A glutamate juts from a short loop of the target, a PTS EIIA type-4 domain-containing protein, just beyond a patch of hydrophobic helix residues. Our binder, an antibody Fv, is modelled across both loop and patch.

Target sequence: MNRIILASHGGMSAGMKDTVEMILGELPNLYAVATTRDETESILETVRRLLAGFAPEDRVYILTDVLGGSVNNHMLMLLRERPDLTIICGMNICLAINLATSDGPVSEEELKEFIAQAREQIMNCTELVNEADMDEEDDL

Starting design: VH: EVQLVQSGAEVKKPGESLKISCKASGYDFTNLLVGWVRQMPGKGLEWMGIIVDVFYLRRYSPSFQGQVTISADKSISTAYLQWSSLKASDTAMYYCARRLFDQPGRFYWGQGTLVTVSS VL: DIQMTQSPSSLSASVGDRVTITCQASQDISKYLNWYQQKPGKAPKLLIYDATSLQTGVPSRFSGSGSGTDFTLTISSLQPEDIATYYCQQYKNSPRITFGQGTKVEIK

The predicted pose of the binder on its target:
């Protein structure tokens, strides 16, 4: 089973899980964890507890908010004890949905495609509209 | 009222390709989950898979993985079901069904497309 | 996947009879269950969604009950136009939707 952990500073991960489940329904393999102002347990310990509950054959994907932030650094520390983890920064809805609904281990080529799709959905839409308008004016 | 209009009945031979369509007129296609359902002659309903095109998501039920291709063109609010090589066992009625993201149980169905595959 | 088992597979009843159809899920699906009516050559028509909610335009003689694993569709007074096959559908998770095998309802 694929297990998807969304890990963020604050409520970003919970909001992403909520949005994905609005679209698809319940996804028991999708988890949201966060650092909060009032946390009594570090996000590292929270994720360790989740991992301990998974079957050994489960594939685990951890999506973090930002490269090199505290959350990302803590998740990367887990590679010492769990070198089979896949950790991806730059949490994105398209990436989360595609990982959470994959039926088996995601190949390296599939993962590259999911990441490429997610990156393509980060664009300056104002520029797209302005470029299209400029092309129309040139033609008219 | 949202309408799903499917392409007309098809009579095909084994080995031929086929692409059938489901158009969701009068509605925002980017807010829809669209699914495909097979009903073999005299049999029950079988969920084949889904598309959520705005999120680049296509997923198939296990028995249909690798057997068909689900796709969409959101510019014309149309979903597709496609075979590269039909078999006689593909003879069935095919329905599309859709729901809004925030109404997970409120499925509305197309009229169906009868596909007949015979030598 | 979640298996949906309907009972009975077919029934005959008289006009005016109370008809009940049951559907059992192989695991807890909460209230994520629909009931459909399908007449020959027609697409399935949604009757009940969320286990108990009556779809707009469906006669009040249709009702749904249950949650978790055991669900019932009731027709309080069978009418001639209710001759059809009835299906339950679980939608707890949209990639893995499944249907019951159907219940054919006929008039004596």
């Amino acid at each position: 089973m694929n297990r998807i952990i969304l890990a963020s500073h604050g409520g970003m991960s919970a909001g992403m899980k909520d949005t994905v489940e609005m679209i698809l329904g319940e996804l028991p393999n999708l988890y949201a964890v966060a650092t909060t102002r009032d946390e009594t347990e570090s996000i590292l310990e929270t994720v360790r507890r989740l991992l301990a509950g998974f079957a050994p054959e489960d594939r685990v994907y951890i999506l973090t908010d930002v490269l090199g932030g505290s959350v990302n650094n803590h998740m990367l520390m887990l590679l010492r004890e769990r070198p089979d983890l896949t950790i991806i920064c730059g949490m994105n809805i398209c990436l989360a949905i595609n990982l959470a609904t994959s039926d088996g281990p995601v190949s390296e080529e599939e993962l590259k495609e999911f990441i490429a799709q997610a990156r393509e959905q980060i664009m300056n839409c104002t520029e797209l509209v302005n470029e299209a308008d400029m092309d129309e004016e040139d033609d008219l | 009222e949202v309408q799903l209009v499917q392409s007309g009945a098809e009579v095909k031979k084994p080995g031929e390709s086929l692409k059938i369509s489901c158009k969701a007129s009068g509605y925002d296609f980017t807010n829809l989950l669209v699914g495909w359902v097979r009903q073999m002659p005299g049999k029950g309903l079988e969920w084949m898979g889904i598309i959520v095109d705005v999120f680049y998501l296509r997923r198939y039920s296990p028995s249909f993985q690798g057997q068909v291709t689900i796709s969409a063109d959101k510019s014309i609010s149309t979903a597709y079901l496609q075979w590269s090589s039909l078999k006689a066992s593909d003879t069935a009625m095919y329905y599309c069904a859709r729901r809004l993201f925030d109404q997970p149980g409120r499925f509305y169905w197309g009229q169906g497309t009868l596909v007949t595959v015979s030598s | 996947d979640i298996q949906m088992t309907q009972s009975p597979s077919s029934l005959s009843a008289s006009v005016g009879d109370r008809v009940t159809i049951t559907c059992q899920a192989s695991q807890d699906i909460s209230k994520y269950l629909n009931w459909y009516q399908q007449k020959p050559g027609k697409a399935p028509k949604l009757l009940i969604y969320d286990a108990t909610s009556l779809q707009t335009g469906v006669p009040s003689r249709f009702s749904g009950s249950g949650s978790g694993t055991d669900f019932t569709l009731t027709i309080s007074s069978l009418q001639p136009e209710d001759i059809a096959t009835y299906y339950c559908q679980q939608y707890k998770n949209s990639p893995r939707i499944t249907f019951g095998q159907g219940t054919k309802v006929e008039i004596k």

All structures and binding effects here are predicted by computation, and none is measured. Numbering is sequential along each chain. Binder residues carry HC (heavy chain) or LC (light chain), and residues with no chain label are the target's.

At the start, HC CDR2 lies against the helices, HC CDR3 meets target I23, and LC CDR3 follows the stretch from L24 to that glutamate, E26. Each variant is made from, and compared with, the best design so far, called the parent sequence.

## Around target I23 and L24

What happens if we replace L to I at position 33, V to I at 52 and R to K at 99 in HC, with S to F at LC position 94? The variant is predicted to bind far worse. In the parent sequence, all these positions meet I23 or L24, with HC R99 and LC S94 hydrogen bonding to the target's backbone. The variant cannot be placed reliably, so contacts cannot single out a cause.

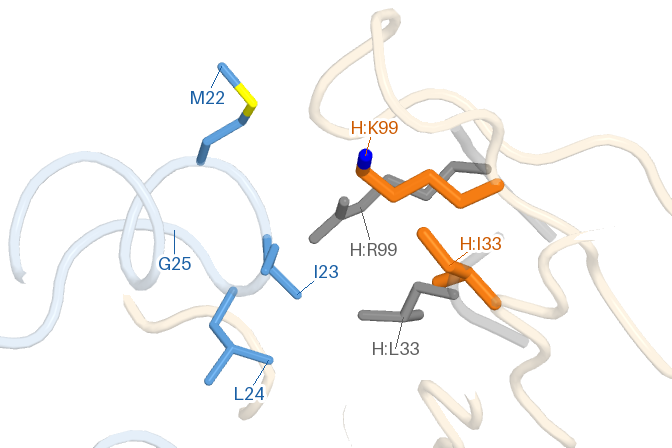
R to K at HC 99 and L to I at HC 33 are laid onto the parent pose beside target M22 to G25, with old side chains gray, new ones orange and the target blue. In every panel, a dashed line is a polar contact in that particular model; a bond that most other predictions lack is treated as absent in the text.

## Alanine at HC 55

Suppose HC takes L to I at position 33 and F to A at 55, while LC takes S to R at 94 and R to Y at 96? The modelled interaction gets much weaker, and no dependable pose emerges. The ring of HC F55 normally nestles among I23, I93, C94 and I97, and LC R96 forms a salt bridge with D103. Alanine probably leaves that hydrophobic hollow unfilled, while tyrosine has no positive charge to offer.

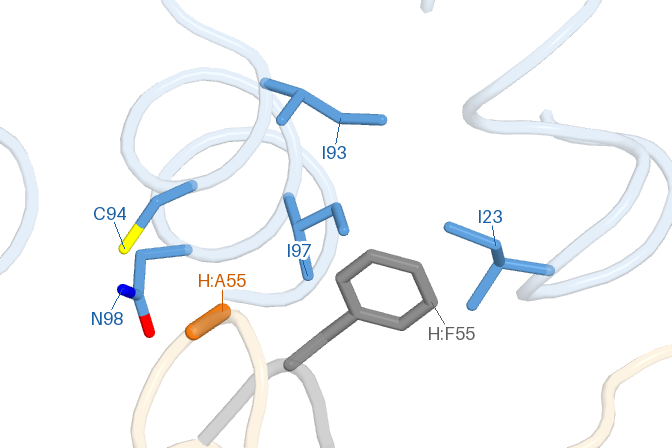
F to A at HC 55 is shown with target I23, I93, C94, I97 and N98.

## Proline in HC CDR2

How about I to L at position 50 and F to P at 55, both in HC? This variant underperforms badly in silico. HC I50 only grazes L24, so suspicion falls on position 55, though there is no trustworthy structure to check. Proline removes the aromatic ring and constrains a backbone that was hydrogen bonding to N98.

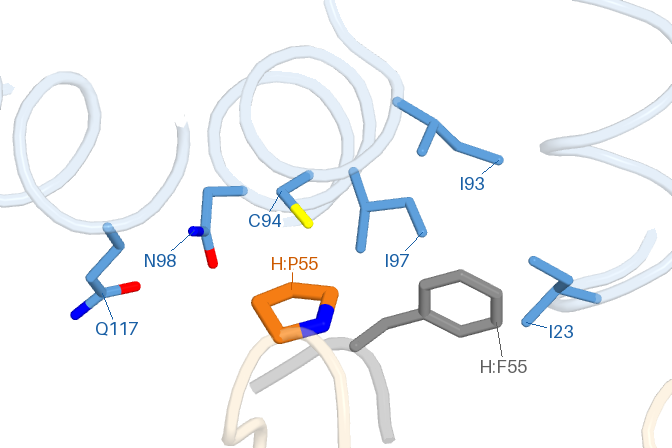
F to P at HC 55 appears among target I23, I93, C94, I97, N98 and Q117.

## The neighbouring aromatics

What do you expect from F to M at HC position 55 with Y to D at HC position 56? Predicted binding is far worse, leaving the pose uncertain. HC Y56 had rested on C94, Q117 and Q121, hydrogen bonding to the last. Methionine is hydrophobic but flexible, and aspartate is short and charged, so the pair plausibly covers the helices poorly.

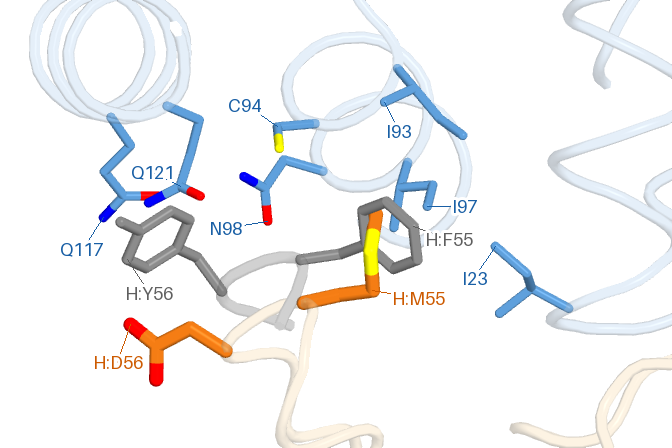
F to M at HC 55 and Y to D at HC 56 face target residues including I23, C94, I97 and Q121.

## Across the footprint

Where do we land with Y to N at position 56 and F to H at 101 in HC, plus K to Q at 92 and R to Y at 96 in LC? The modelled interaction weakens sharply. The parent sequence sets HC Y56 against Q117 and Q121 and HC F101 against I23, while LC K92 and LC R96 pair with E26 and D103. Less packing and less positive charge could both matter, but without a credible pose we cannot separate them.

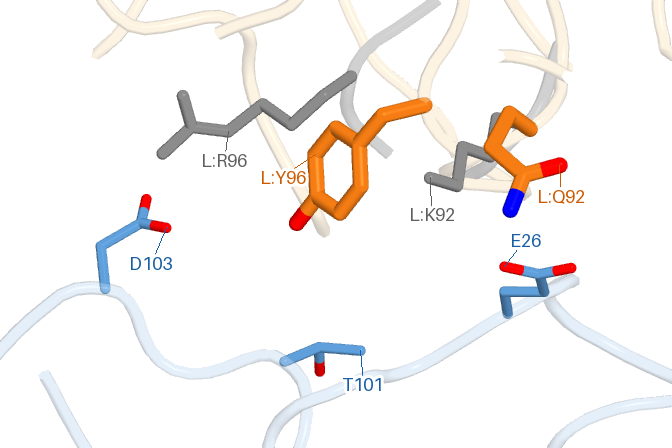
K to Q at LC 92 and R to Y at LC 96 are overlaid on the parent pose near target E26, T101 and D103.

## HC 31 and LC 94

What follows from N to D at HC position 31 and S to I at LC position 94? The variant is predicted to bind better, and becomes the parent sequence. LC I94 keeps serine's backbone hydrogen bond with L24 and adds packing against that leucine. Elsewhere, HC R99 gains a hydrogen bond to the backbone of M22. HC position 31 makes no lasting contact before or after, so the hydrophobic isoleucine is the likelier contributor.

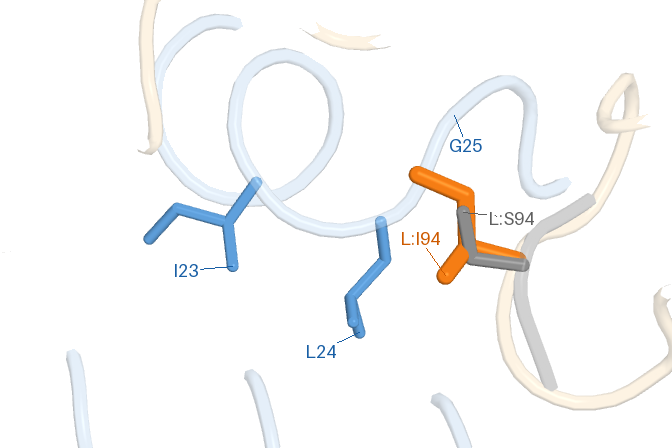
S to I at LC 94 is drawn beside target I23, L24 and G25.

## Rearranging the rings

What if HC takes F to W at position 55 and Y to S at 56, and LC takes K to F at 92 and R to Y at 96? The result falls far short of the parent sequence in silico, with no convincing placement. Tryptophan may crowd the hollow by I93 and I97. Serine is probably too short to stand in for HC Y56, which now hydrogen bonds to E120 as well as Q121, and the positive charges facing E26 and D103 are gone.

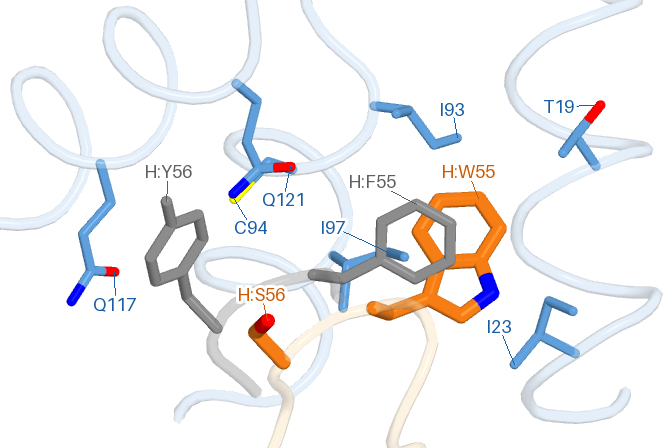
F to W at HC 55 and Y to S at HC 56 are shown near target I23, I93, C94, I97, Q117 and Q121.

## Smaller side chains

How does the binder fare with V to T at position 54 and Y to I at 56 in HC, and I to A at 94 and R to L at 96 in LC? It is predicted to bind worse. HC I56 still touches Q117 and Q121 but loses C94 and tyrosine's hydrogen bonds, and the backbone bond to N98 shifts to it from HC F55. HC T54 gives up a faint contact with C94, and LC L96 loses the D103 salt bridge. LC A94 keeps its hold on L24, although LC P95 leaves that residue and HC R99 lets go of M22. The cost may be shared among these losses.

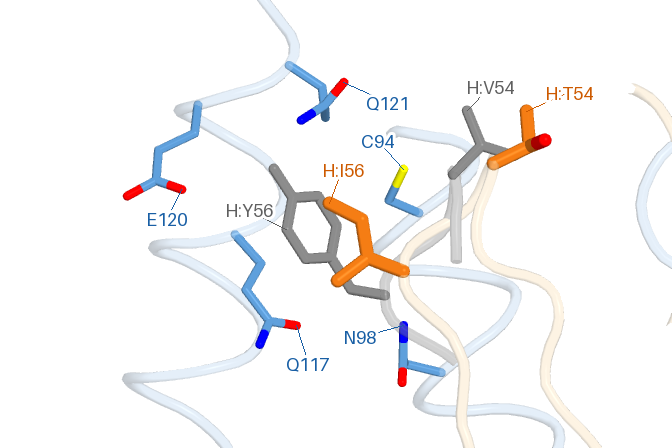
Y to I at HC 56 and V to T at HC 54 appear with target C94, N98, Q117, E120 and Q121.

## Tryptophan and arginine

What about two replacements that keep their chemical class, F to W at HC position 55 and K to R at LC position 92? The modelled interaction becomes far weaker, and the complex has no reliable arrangement. Arginine preserves the charge beside E26, so the more plausible difficulty is fitting a larger ring among I23, I93, C94 and I97. This variant does not isolate that effect.

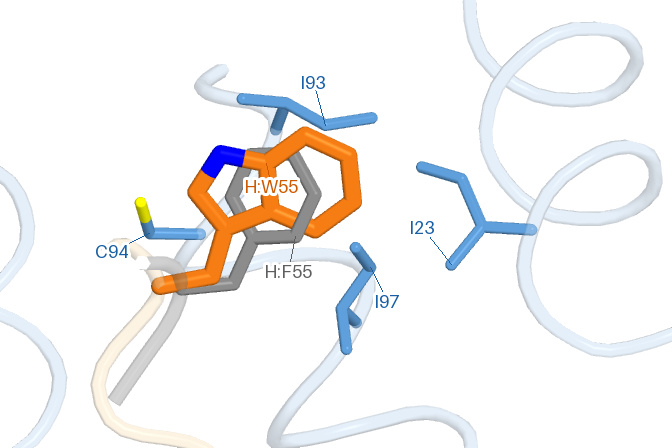
F to W at HC 55 is set against target I23, I93, C94 and I97.

## HC 57 and LC 93

Which way do L to V at HC position 57 and N to K at LC position 93 take us? The variant underperforms in silico. HC L57 spans L24, I97 and N98, whereas the shorter valine reaches only I97. LC N93 hydrogen bonds to the backbone of E26, but lysine finds no steady partner. Being near a glutamate is apparently not enough to make a positive charge useful.

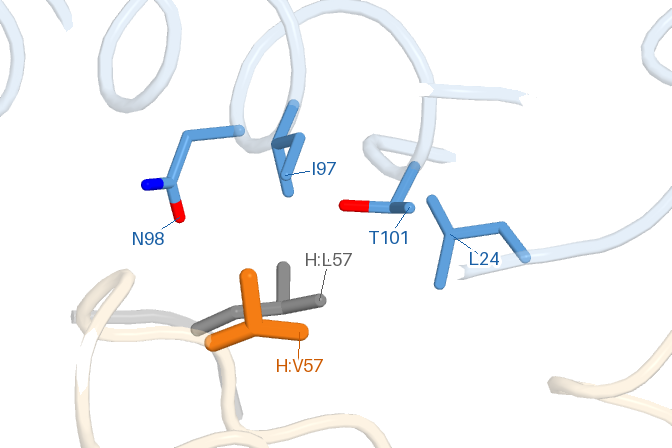
L to V at HC 57 is shown with target L24, I97, N98 and T101.

## LC 32 and LC 96

And if only LC changes, with Y to F at position 32 and R to V at 96? Binding is predicted to be worse. Phenylalanine lies against E26 as tyrosine did, but valine cannot pair with D103. Hydrogen bonds from HC R59 to N98 and from LC N93 to the E26 backbone also vanish. The lost salt bridge is a reasonable suspect, though the missing hydroxyl may contribute.

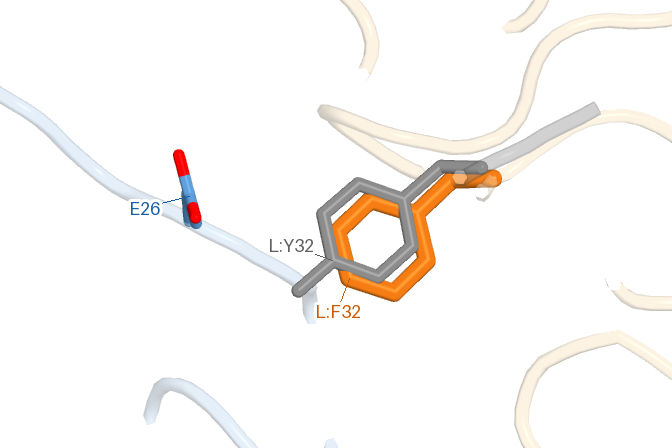
Y to F at LC 32 is drawn next to target E26.

## HC 59 and HC 102

What comes of R to W at position 59 and D to E at 102 in HC? The modelled interaction stays about the same, and the parent sequence is kept. HC R59 hydrogen bonds to N98, T101 and S102. Tryptophan retains the packing and backbone bond at T101 and adds a hydrogen bond to D103, perhaps offsetting what it loses, while HC L57 trades N98 for T101. Either acid at HC 102 merely brushes M22.

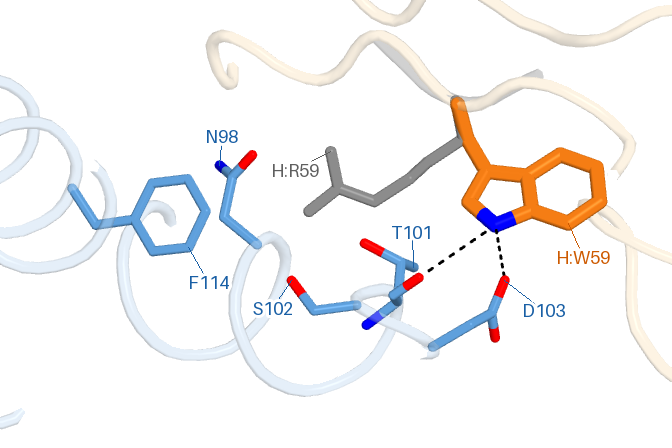
R to W at HC 59 appears beside target N98, T101, S102, D103 and F114.

## Glutamate and methionine

How would you judge Y to E at HC position 56 with K to M at LC position 92? This pair underperforms by a wide margin in silico. LC M92 preserves the backbone bond and packing at E26, and LC Y32 gains a hydrogen bond there. HC E56, however, keeps none of tyrosine's contacts. Its neighbours loosen too: HC F55 loses C94, and both it and HC L57 lose N98. That pattern suggests the tyrosine helps seat the whole loop.

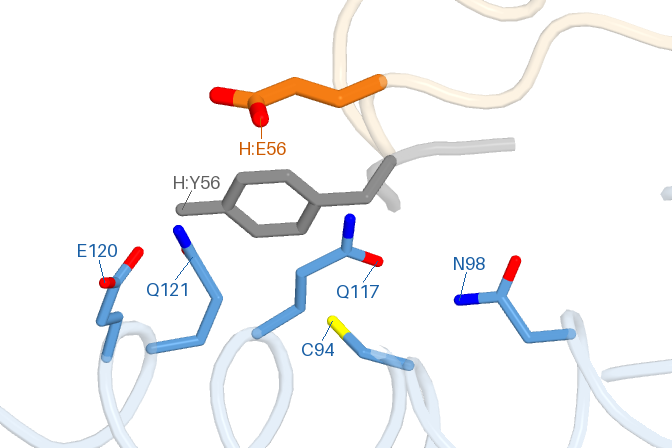
Y to E at HC 56 is shown with target C94, N98, Q117, E120 and Q121.

## Around target E26

What do we get from V to A at HC position 52, together with S to K at 30, K to R at 92 and N to T at 93 in LC? The variant outperforms the parent sequence in silico and takes its place. Where serine had no steady contact, LC K30 lies against E26 and forms a salt bridge. LC R92 also bridges to E26, which lysine was no longer doing in the parent sequence, and LC T93 preserves the bond to its backbone. HC A52 gives up a marginal contact with I23, and HC L57 slips off L24 and N98. Charge pairing probably outweighs those losses, though no single replacement can claim the gain.

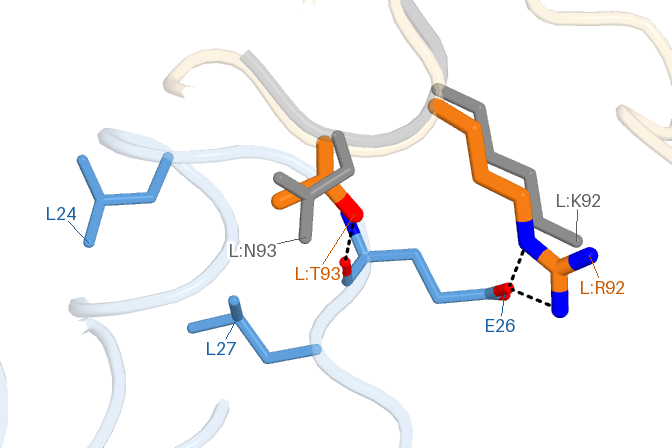
K to R at LC 92 and N to T at LC 93 are drawn with target L24, E26 and L27.

## HC 33 and LC 92

What is the effect of L to V at HC position 33 with R to K at LC position 92? The modelled interaction gets weaker. Lysine keeps the backbone bond and packing at E26 but drops the salt bridge, suggesting that arginine's longer, broader side chain meets the carboxylate more readily. Valine may share the blame, since it no longer skims L24. Elsewhere, HC Y56 loses C94 and LC P95 picks up T101.

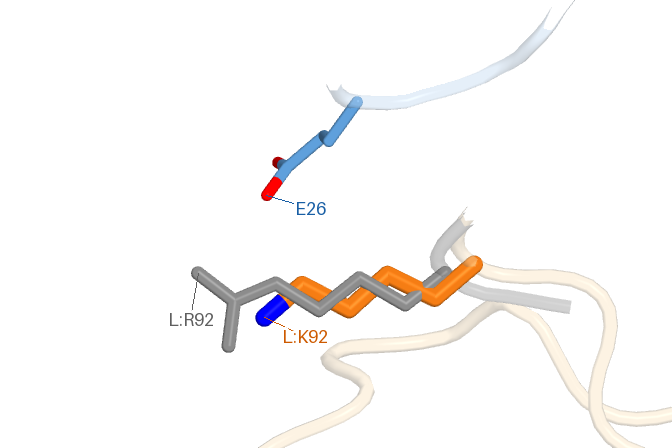
R to K at LC 92 is shown beside target E26.

## What the target asks of a binder

The best design overall carries N to D at position 31 and V to A at 52 in HC, with S to K at 30, K to R at 92, N to T at 93 and S to I at 94 in LC. It is predicted to bind better than the start, and its interface is modelled with moderate confidence.

Final design: VH: EVQLVQSGAEVKKPGESLKISCKASGYDFTDLLVGWVRQMPGKGLEWMGIIADVFYLRRYSPSFQGQVTISADKSISTAYLQWSSLKASDTAMYYCARRLFDQPGRFYWGQGTLVTVSS VL: DIQMTQSPSSLSASVGDRVTITCQASQDIKKYLNWYQQKPGKAPKLLIYDATSLQTGVPSRFSGSGSGTDFTLTISSLQPEDIATYYCQQYRTIPRITFGQGTKVEIK

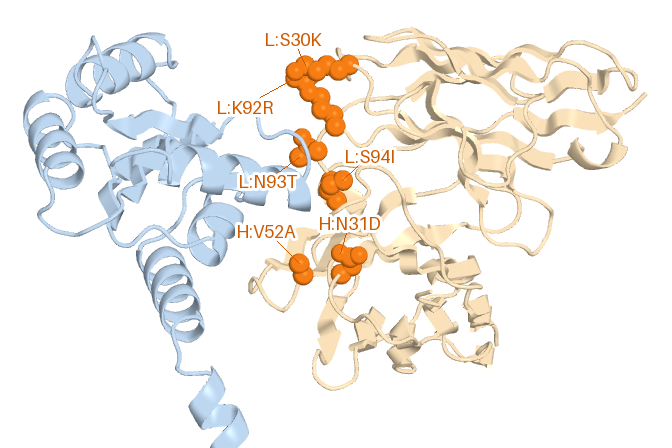
The final complex shows the target in pale blue and the binder in pale orange, with side chains that differ from the start as orange spheres.

Against the helices, the predictions favor phenylalanine at HC 55 for the hydrophobic hollow, tyrosine at HC 56 for packing and hydrogen bonds around Q121, and leucine at HC 57 over I97. HC F101 and HC R99 supply packing and backbone bonding at I23. HC 59 appears to accept arginine or tryptophan, both able to lie on T101 and donate hydrogen bonds.

Along the loop, they favor a hydrophobic isoleucine at LC 94 against L24, a small polar residue at LC 93, and positive charge around E26 from lysine at LC 30 and arginine at LC 92, beside the ring of LC Y32. Arginine at LC 96 answers D103.

Because replacements always come in groups here, each warning is an inference. Still, the predictions argue against shrinking or enlarging HC F55, removing the ring of HC Y56, especially for an acid, and leaving D103 without its positive partner.